The binder covered a largely helical surface of its target, a YbgA family protein from Clostridium thailandense. On this surface, leucine, isoleucine and aromatic side chains lay among asparagines and numerous lysines.

Target sequence: MIDKAERKRIEEEWAKYKYCIMERSYKFYKEISKSLSHSNISYEQFIGQINQFMSIKTDKSQILNTIYHVWGYFKKIASEEEKKQVLILINKYKNNQCSEREIKTLLYQYALKYNVTYLINSYYFNK

Starting sequence of the 64-residue minibinder: PVISEEEMRRILEAAYRAGEFPFDALMEVLRARIGDEDAFVEVGLEAMRVDDEFDDAVEAAENQ

Backbone model:
């Protein structure tokens, strides 16, 4: 049984990795989330799982699903012009006219503008 | 209109029940029907609003 401090450390680190995992596999994202709710894995075991799943290649549908989840933080507070910007970039991405990096850059700018600390601290934007 | 709000909700619900990504499924339908970028953006804004209501309804149901 792990103590509360180790559990909190795992949860905080998971919050930073969850969108990285989600864009690789929504299935694994759900499995890890469920595992953390129902088991007392150690920090070492948790990081081992993260490192394993971080080696999985992203694909376009998982990337888009993750973009939509992250966009969810802004849906109710973003301006009409900001919503238009996101729609245009997503459509360009589906047409191979922009990169995932360009969309992540825009979403990070929104996280900073709206002070969404959860997203600002996410490893999702590091690549 | 290219698509009604009622049809948007049906698409979102069907994708949700199938374990698919509801908003992505809706956007694929819009991409298939709308070639003009300005028109796509206008309908896309409505789709975002409908999806927001759909997400709220799902969240409420899951909390009961």
């Amino acid at each position: 049984m792990i103590d509360k401090a180790e559990r909190k450390r795992i949860e905080e680190e998971w919050a930073k990795y969850k969108y990285c995992i989600m864009e690789r596999s929504y299935k694994f994202y759900k499995e890890i989330s469920k595992s953390l709710s129902h088991s007392n894995i150690s920090y070492e075991q948790f990081i081992g799982q993260i490192n394993q799943f971080m080696s999985i290649k992203t694909d376009k549908s998982q990337i888009l699903n993750t973009i939509y989840h992250v966009w969810g933080y802004f849906k109710k507070i973003a301006s009409e012009e900001e919503k238009k910007q996101v729609l245009i970039l997503i459509n360009k991405y589906k047409n191979n006219q922009c990169s995932e990096r360009e969309i992540k850059t825009l979403l990070y700018q929104y996280a900073l503008k709206y002070n969404v600390t959860y997203l600002i601290n996410s490893y999702y934007f590091n690549k | 209109p290219v698509i009604s709000e009622e049809e948007m909700r049906r698409i979102l619900e069907a994708a949700y029940r199938a374990g698919e990504f509801p908003f992505d499924a809706l956007m694929e339908v819009l991409r298939a029907r709308i070639g003009d970028e300005d028109a796509f953006v206008e309908v896309g804004l409505e789709a975002m609003r409908v999806d927001d209501e759909f997400d709220d309804a799902v969240e409420a149901a899951e909390n009961q």

All structures and binding changes described here were computed rather than measured. In the starting design, the binder's second helix lay against target Tyr68 and Lys94, while its third ran past target Leu87 and Trp71 and presented aspartates to target Lys75 and Lys76. Each mutant was compared with its parent sequence, the best design up to that point.

The first substitution, Met48→Phe, replaced a third-helix residue that touched target Trp71, Lys83 and Leu87. In this mutant, the predicted interaction was strengthened, and it became the parent sequence. The phenylalanine kept those contacts and also reached target Val86, suggesting that a ring filled this hydrophobic site more fully.

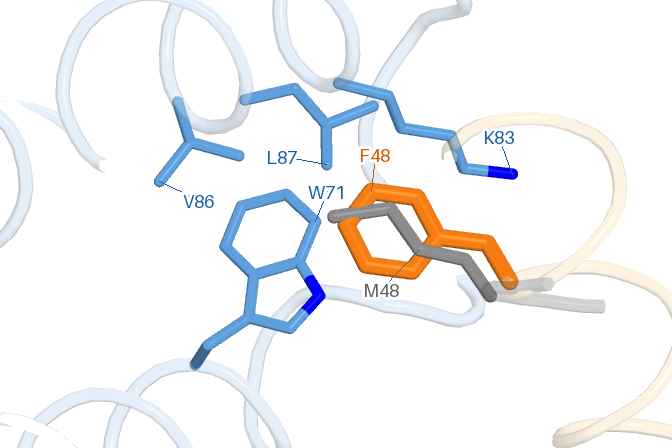
Met48→Phe beside target Trp71, Lys83, Val86 and Leu87, with the old side chain in gray, the new in orange and target residues in blue. Only one of the repeated predictions is pictured each time, with dashes for its possible hydrogen bonds; a bond that most other predictions lack is treated as absent in the text.

Asp24→Asn removed a charge from the second helix, where the aspartate rested on target Tyr68. The substitution appeared highly favorable to predicted binding and was retained. The asparagine added hydrogen bonds to target Asn65, including its backbone, and binder Glu37 gained a salt bridge to target Lys92. A neutral group able to donate hydrogen bonds probably suited this site better than a carboxylate.

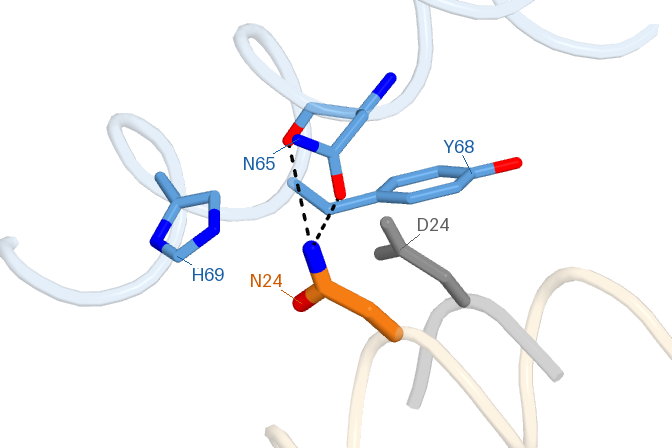
Asp24→Asn with target Asn65, Tyr68 and His69.

Asp56→Glu lengthened a third-helix side chain that formed a salt bridge with target Lys76. The computed verdict was reduced binding, so the aspartate stayed. Glutamate made the same bridge, and the contacts did not explain the loss.

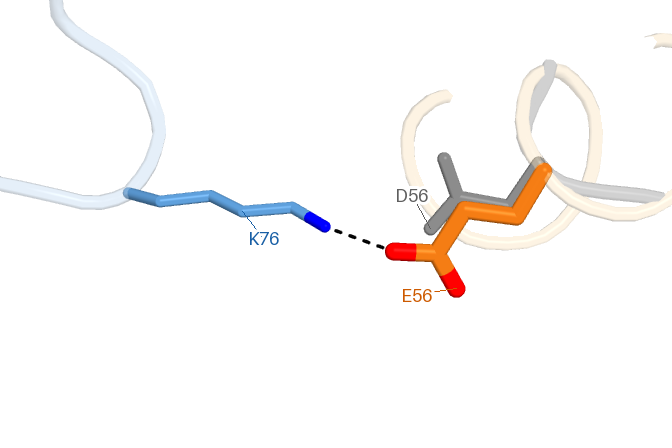
Asp56→Glu near target Lys76, with the parent binder superimposed on the mutant's pose.

Ile34→Trp enlarged a loop residue whose backbone was hydrogen-bonded to target Lys94. With tryptophan introduced, predicted affinity fell sharply, and the mutant was discarded. The new residue made no lasting contact with the target, and binder Glu37 lost its salt bridge. The bulky ring may have disturbed the loop between the binding helices.

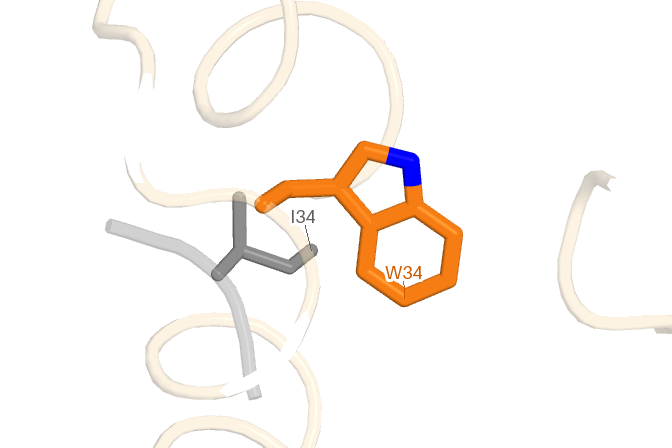
Ile34→Trp, with no target residue near enough to be drawn.

Phe40→Arg placed a charge in the third helix, where the ring had lain against target Leu87, Ile90 and Asn91. The predicted interaction was greatly weakened, and Phe40 was kept. The mutant could not be placed reliably on the target, plausibly because arginine was a poor match for a nonpolar patch flanked by lysines.

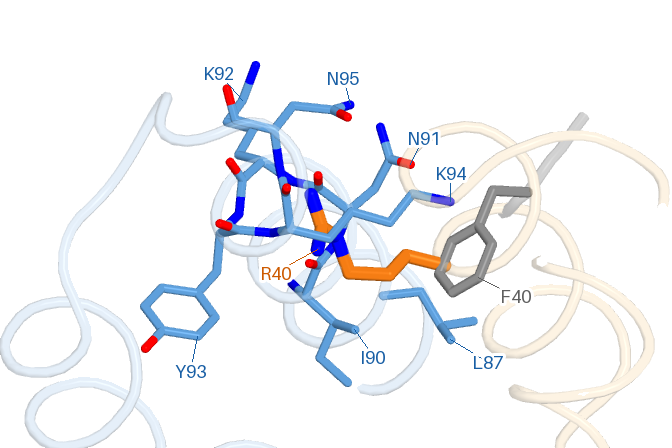
Phe40→Arg superimposed on the parent's pose, near target Leu87, Ile90, Asn91 and Lys94.

Leu45→Ala shortened a third-helix side chain in contact with target Lys83, Lys84 and Leu87. This seemed strongly unfavorable to modelled binding and was not adopted. No dependable arrangement of the complex emerged. Alanine was probably too small to cover the target leucine and the hydrocarbon stems of the lysines.

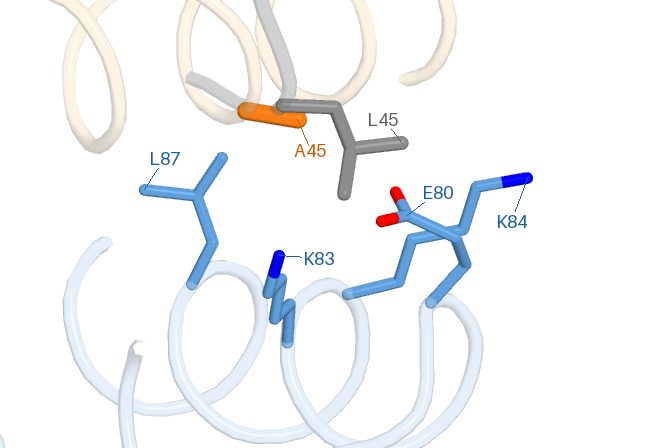
Leu45→Ala with target Glu80, Lys83, Lys84 and Leu87.

Phe48→Ser exchanged the ring lying against target Trp71, Lys83, Val86 and Leu87 for a small polar group. The predicted verdict was much reduced binding, and the parent sequence stood. The binder's position became uncertain, presumably because serine left the hydrophobic site unfilled.

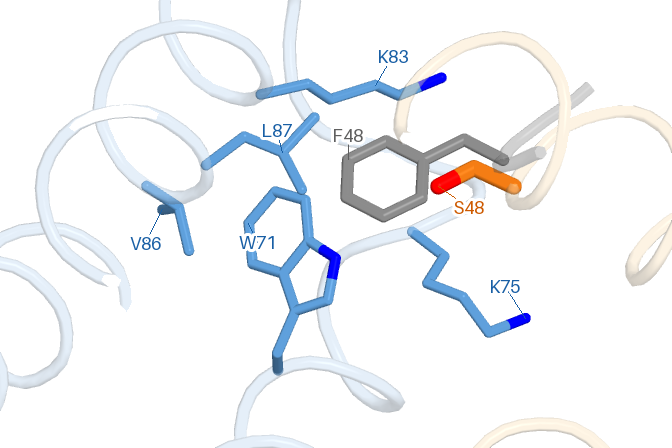
Phe48→Ser with target Trp71, Lys83, Val86 and Leu87.

Glu37→Arg reversed the charge of the third-helix residue paired with target Lys92. With arginine introduced, predicted affinity held roughly steady, and the parent sequence was retained. The arginine leaned on target Ile88 and Asn91 instead. Either the salt bridge contributed little or the new contacts made up for it.

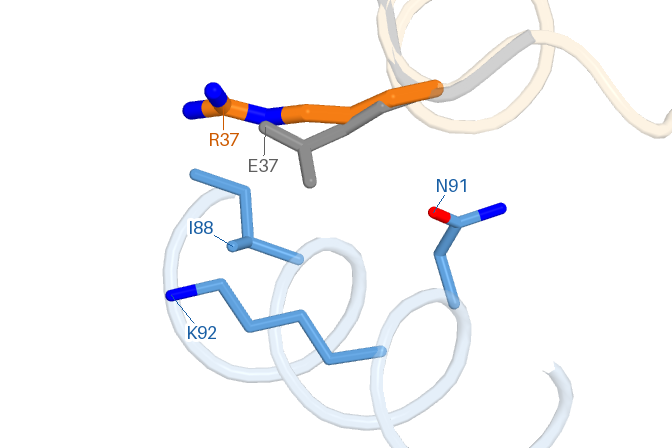
Glu37→Arg with target Ile88, Asn91 and Lys92.

The next mutant combined Glu37→Gln, at the partner of target Lys92, with Phe40→Tyr, at the ring touching target Leu87, Ile90 and Asn91. Its predicted interaction was severely weakened, and neither substitution was kept. The complex was too uncertain to assign contacts. Burying a hydroxyl at binder position 40 may have been costly, but this mutant alone could not separate the two effects.

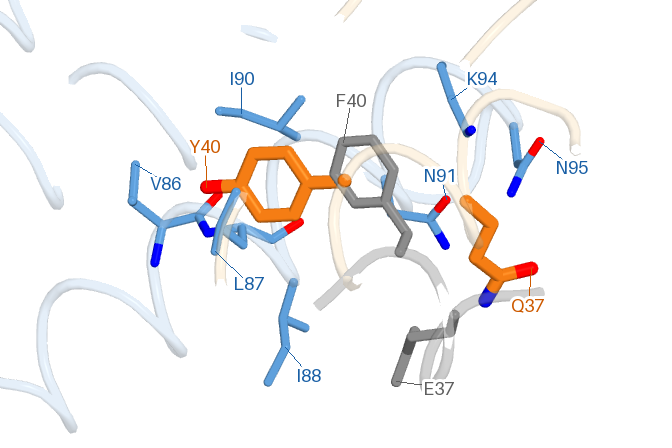
Phe40→Tyr and Glu37→Gln superimposed on the parent's pose, near target Leu87, Ile88, Ile90 and Asn91.

Arg31→Phe altered a second-helix residue that lay against target Lys94 and made a backbone hydrogen bond to it. The substitution appeared favorable to predicted binding and entered the parent sequence. The ring touched target Ile90 as well as Lys94, and it probably helped by extending nonpolar contact while removing a positive charge beside a lysine. Elsewhere, binder Phe21 moved from target Tyr26 to Tyr68, and hydrogen bonds were lost from binder Asn24 to target Asn65 and from binder Ile34 to target Lys94.

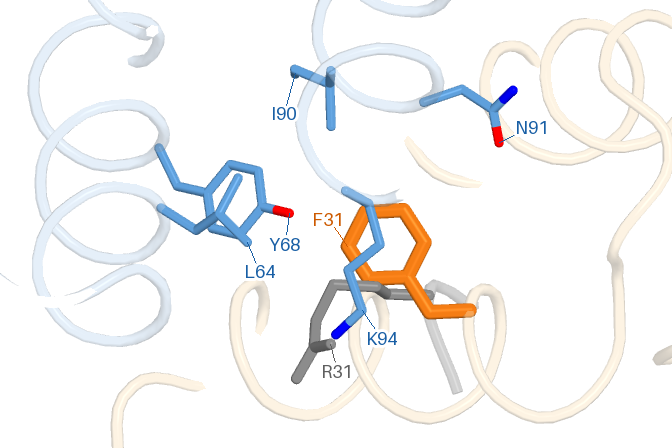
Arg31→Phe with target Ile90, Asn91 and Lys94.

Phe48→Glu put an acid in place of the ring that met target Trp71, Lys83, Val86 and Leu87. The computed verdict was greatly reduced binding, so phenylalanine remained. No trustworthy binding geometry was found. As with serine, the site seemed to require nonpolar bulk, for which attraction to nearby lysines was no substitute.

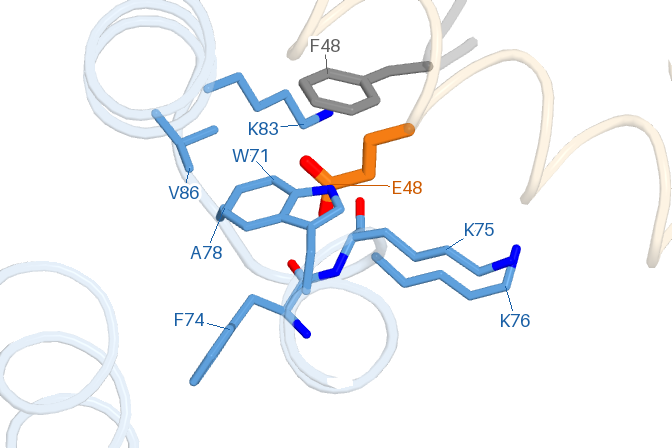
Phe48→Glu superimposed on the parent's pose, near target Trp71, Lys75, Lys83 and Val86.

Asn24→Ser shortened a residue that now rested on target Tyr68. With serine introduced, expected affinity hardly moved, and asparagine was kept. The serine formed a hydrogen bond to target Asn65, consistent with a site that accepted either small, neutral polar group.

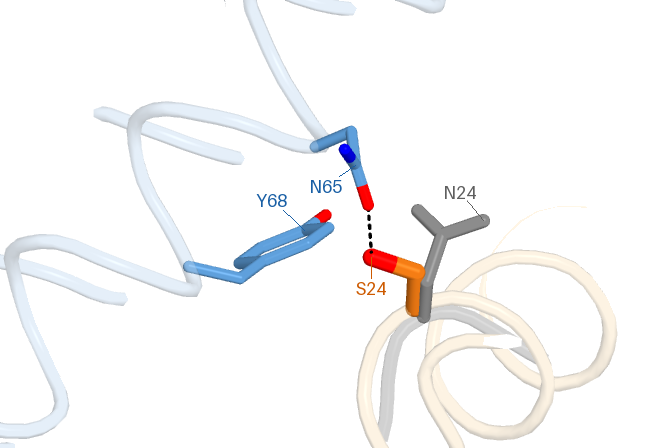
Asn24→Ser with target Asn65 and Tyr68.

Ala57→Glu added a charge at a third-helix position with no persistent target contact. The predicted interaction was preserved, and the parent sequence went unchanged. Glutamate likewise found no partner, which probably explained the lack of effect.

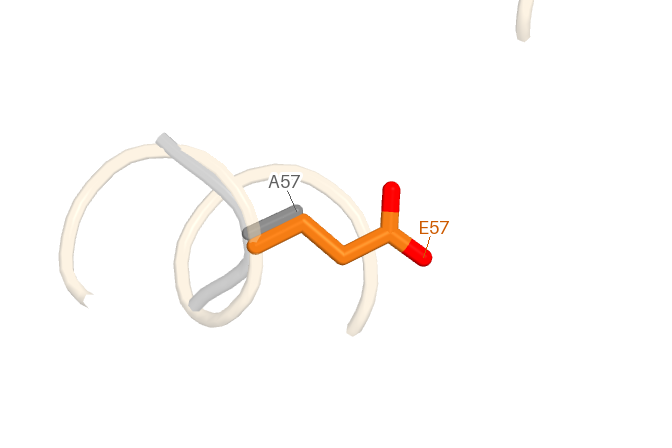
Ala57→Glu, with no target residue close enough to be shown.

Val41→Met lengthened a third-helix side chain set against target Lys84, Leu87 and Ile88. It seemed very unfavorable to predicted binding and was dropped. Methionine touched the same residues, but binder Phe40 lost contact with target Ile90, and binder Glu37 lost its salt bridge. The longer chain may have wedged the helices apart.

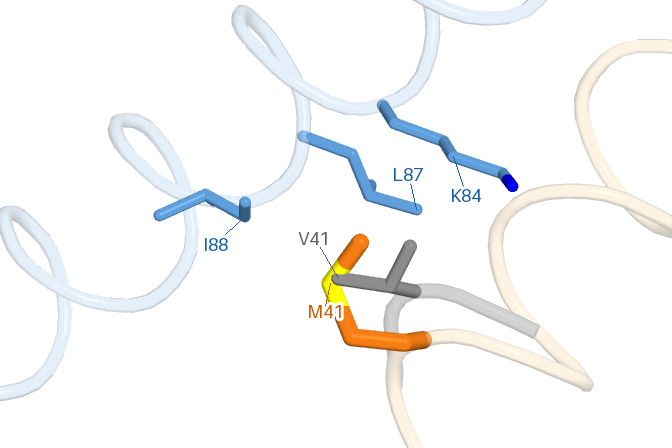
Val41→Met with target Lys84, Leu87 and Ile88.

Leu45→Trp enlarged the residue covering target Lys83, Lys84 and Leu87. The modelled verdict was far weaker binding, and leucine stayed. Of those contacts, tryptophan kept only Lys83, while binder Phe21 shifted and binder Glu37 again lost its bridge. Taken with the alanine mutant, this suggested a site closely matched to the size of leucine.

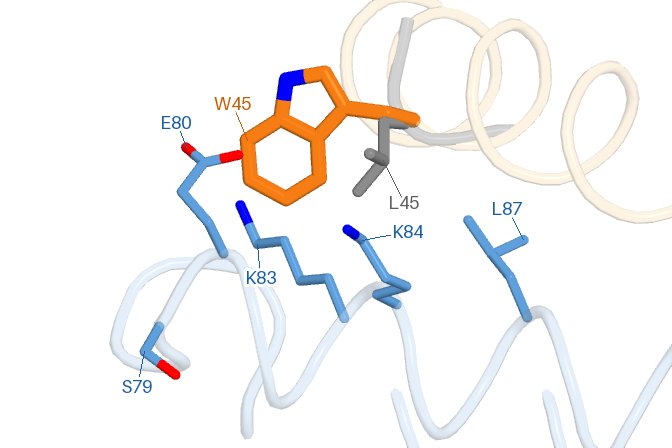
Leu45→Trp with target Glu80, Lys83, Lys84 and Leu87.

Glu37→Gln, now made alone, neutralized the partner of target Lys92. Predicted affinity held about level, and the parent sequence was kept. Glutamine touched target Asn91 instead, so the salt bridge again appeared dispensable. This pointed to Phe40→Tyr as the likelier cause of the earlier double mutant's decline, although the parent sequence had since changed.

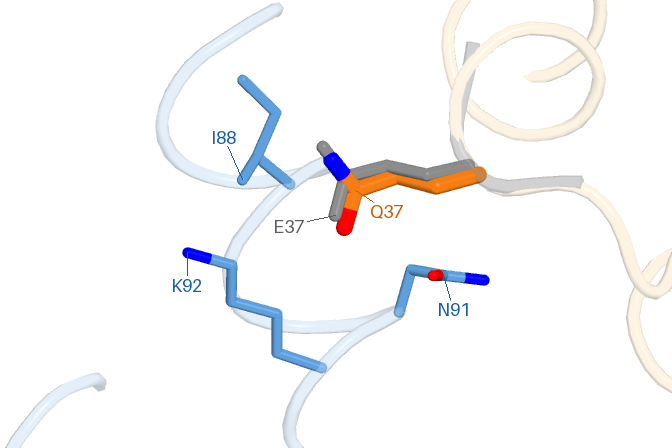
Glu37→Gln with target Ile88, Asn91 and Lys92.

Ala39→Glu and Asp51→Ala were made together in the third helix, where the alanine had no regular target contact and the aspartate formed a salt bridge with target Lys75. In this mutant, the predicted interaction was strengthened, and both were carried forward. Binder Glu39 found no stable partner, and Ala51 only grazed target Tyr68. Binder Phe21 moved from target Tyr68 and His69 to Tyr26, Gln62 and Asn65, and binder Asn24 also left Tyr68. These contacts did not clearly explain the gain, and neither substitution could be credited alone.

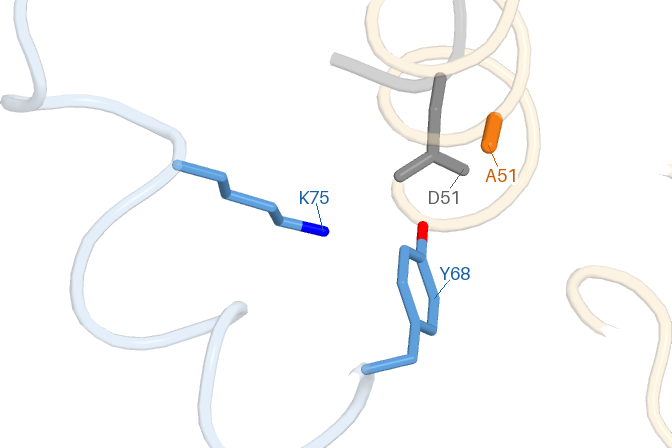
Asp51→Ala with target Tyr68 and Lys75.

Phe23→Leu replaced a second-helix ring that touched target Leu64, Tyr68 and Ile90. It seemed inconsequential for predicted binding and was not adopted. Leucine kept only the Tyr68 contact, while binder Phe21 and Asn24 returned to that tyrosine, perhaps compensating for the smaller side chain.

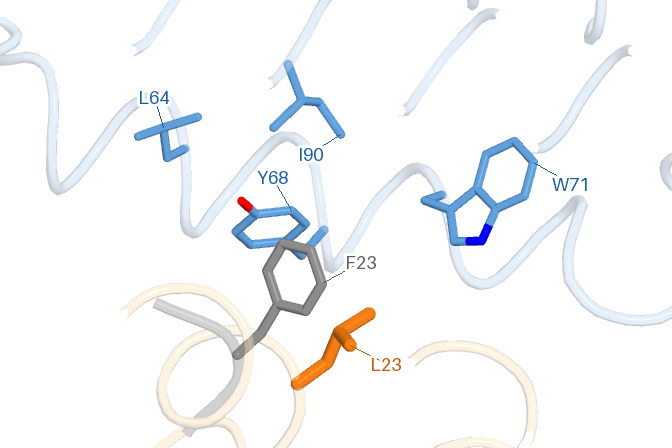
Phe23→Leu with target Leu64, Tyr68, Trp71 and Ile90.

The best design therefore carried Asp24→Asn, Arg31→Phe, Ala39→Glu, Met48→Phe and Asp51→Ala. Its interface was modelled with confidence, and its predicted binding was far better than that of the starting design.

Final sequence: PVISEEEMRRILEAAYRAGEFPFNALMEVLFARIGDEDEFVEVGLEAFRVADEFDDAVEAAENQ

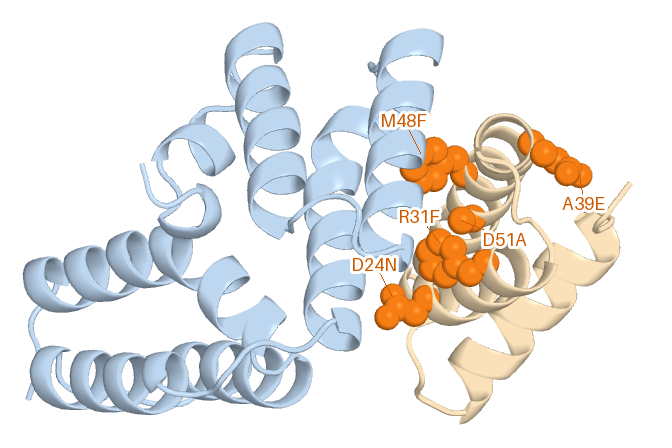
The final complex, with the target in pale blue, the binder in pale orange and side chains that differ from the start as orange spheres.

Overall, the predictions favored a closely fitted hydrophobic face around target Leu87, built from binder Phe40, Val41, Leu45 and Phe48. They disfavored arginine and probably tyrosine at position 40, the longer methionine at 41, a much smaller or larger residue at 45, and a small polar or acidic one at 48. Tryptophan at loop position 34 was also costly.

On the binder's second helix, the predictions favored phenylalanine over arginine at 31, beside target Ile90 and Lys94, and a neutral hydrogen-bonding residue over aspartate at 24, near target Asn65. Binder positions 23, 37 and 57 tolerated the single substitutions tried. At the end of the third helix, Asp52, Asp55 and Asp56 paired with target Lys75 and Lys76, and aspartate was preferred to glutamate at 56. The salt bridges from binder positions 37 and 51 could be given up, however, so the predictions favored preserving the size and nonpolar character of the central side chains above keeping every charge pair.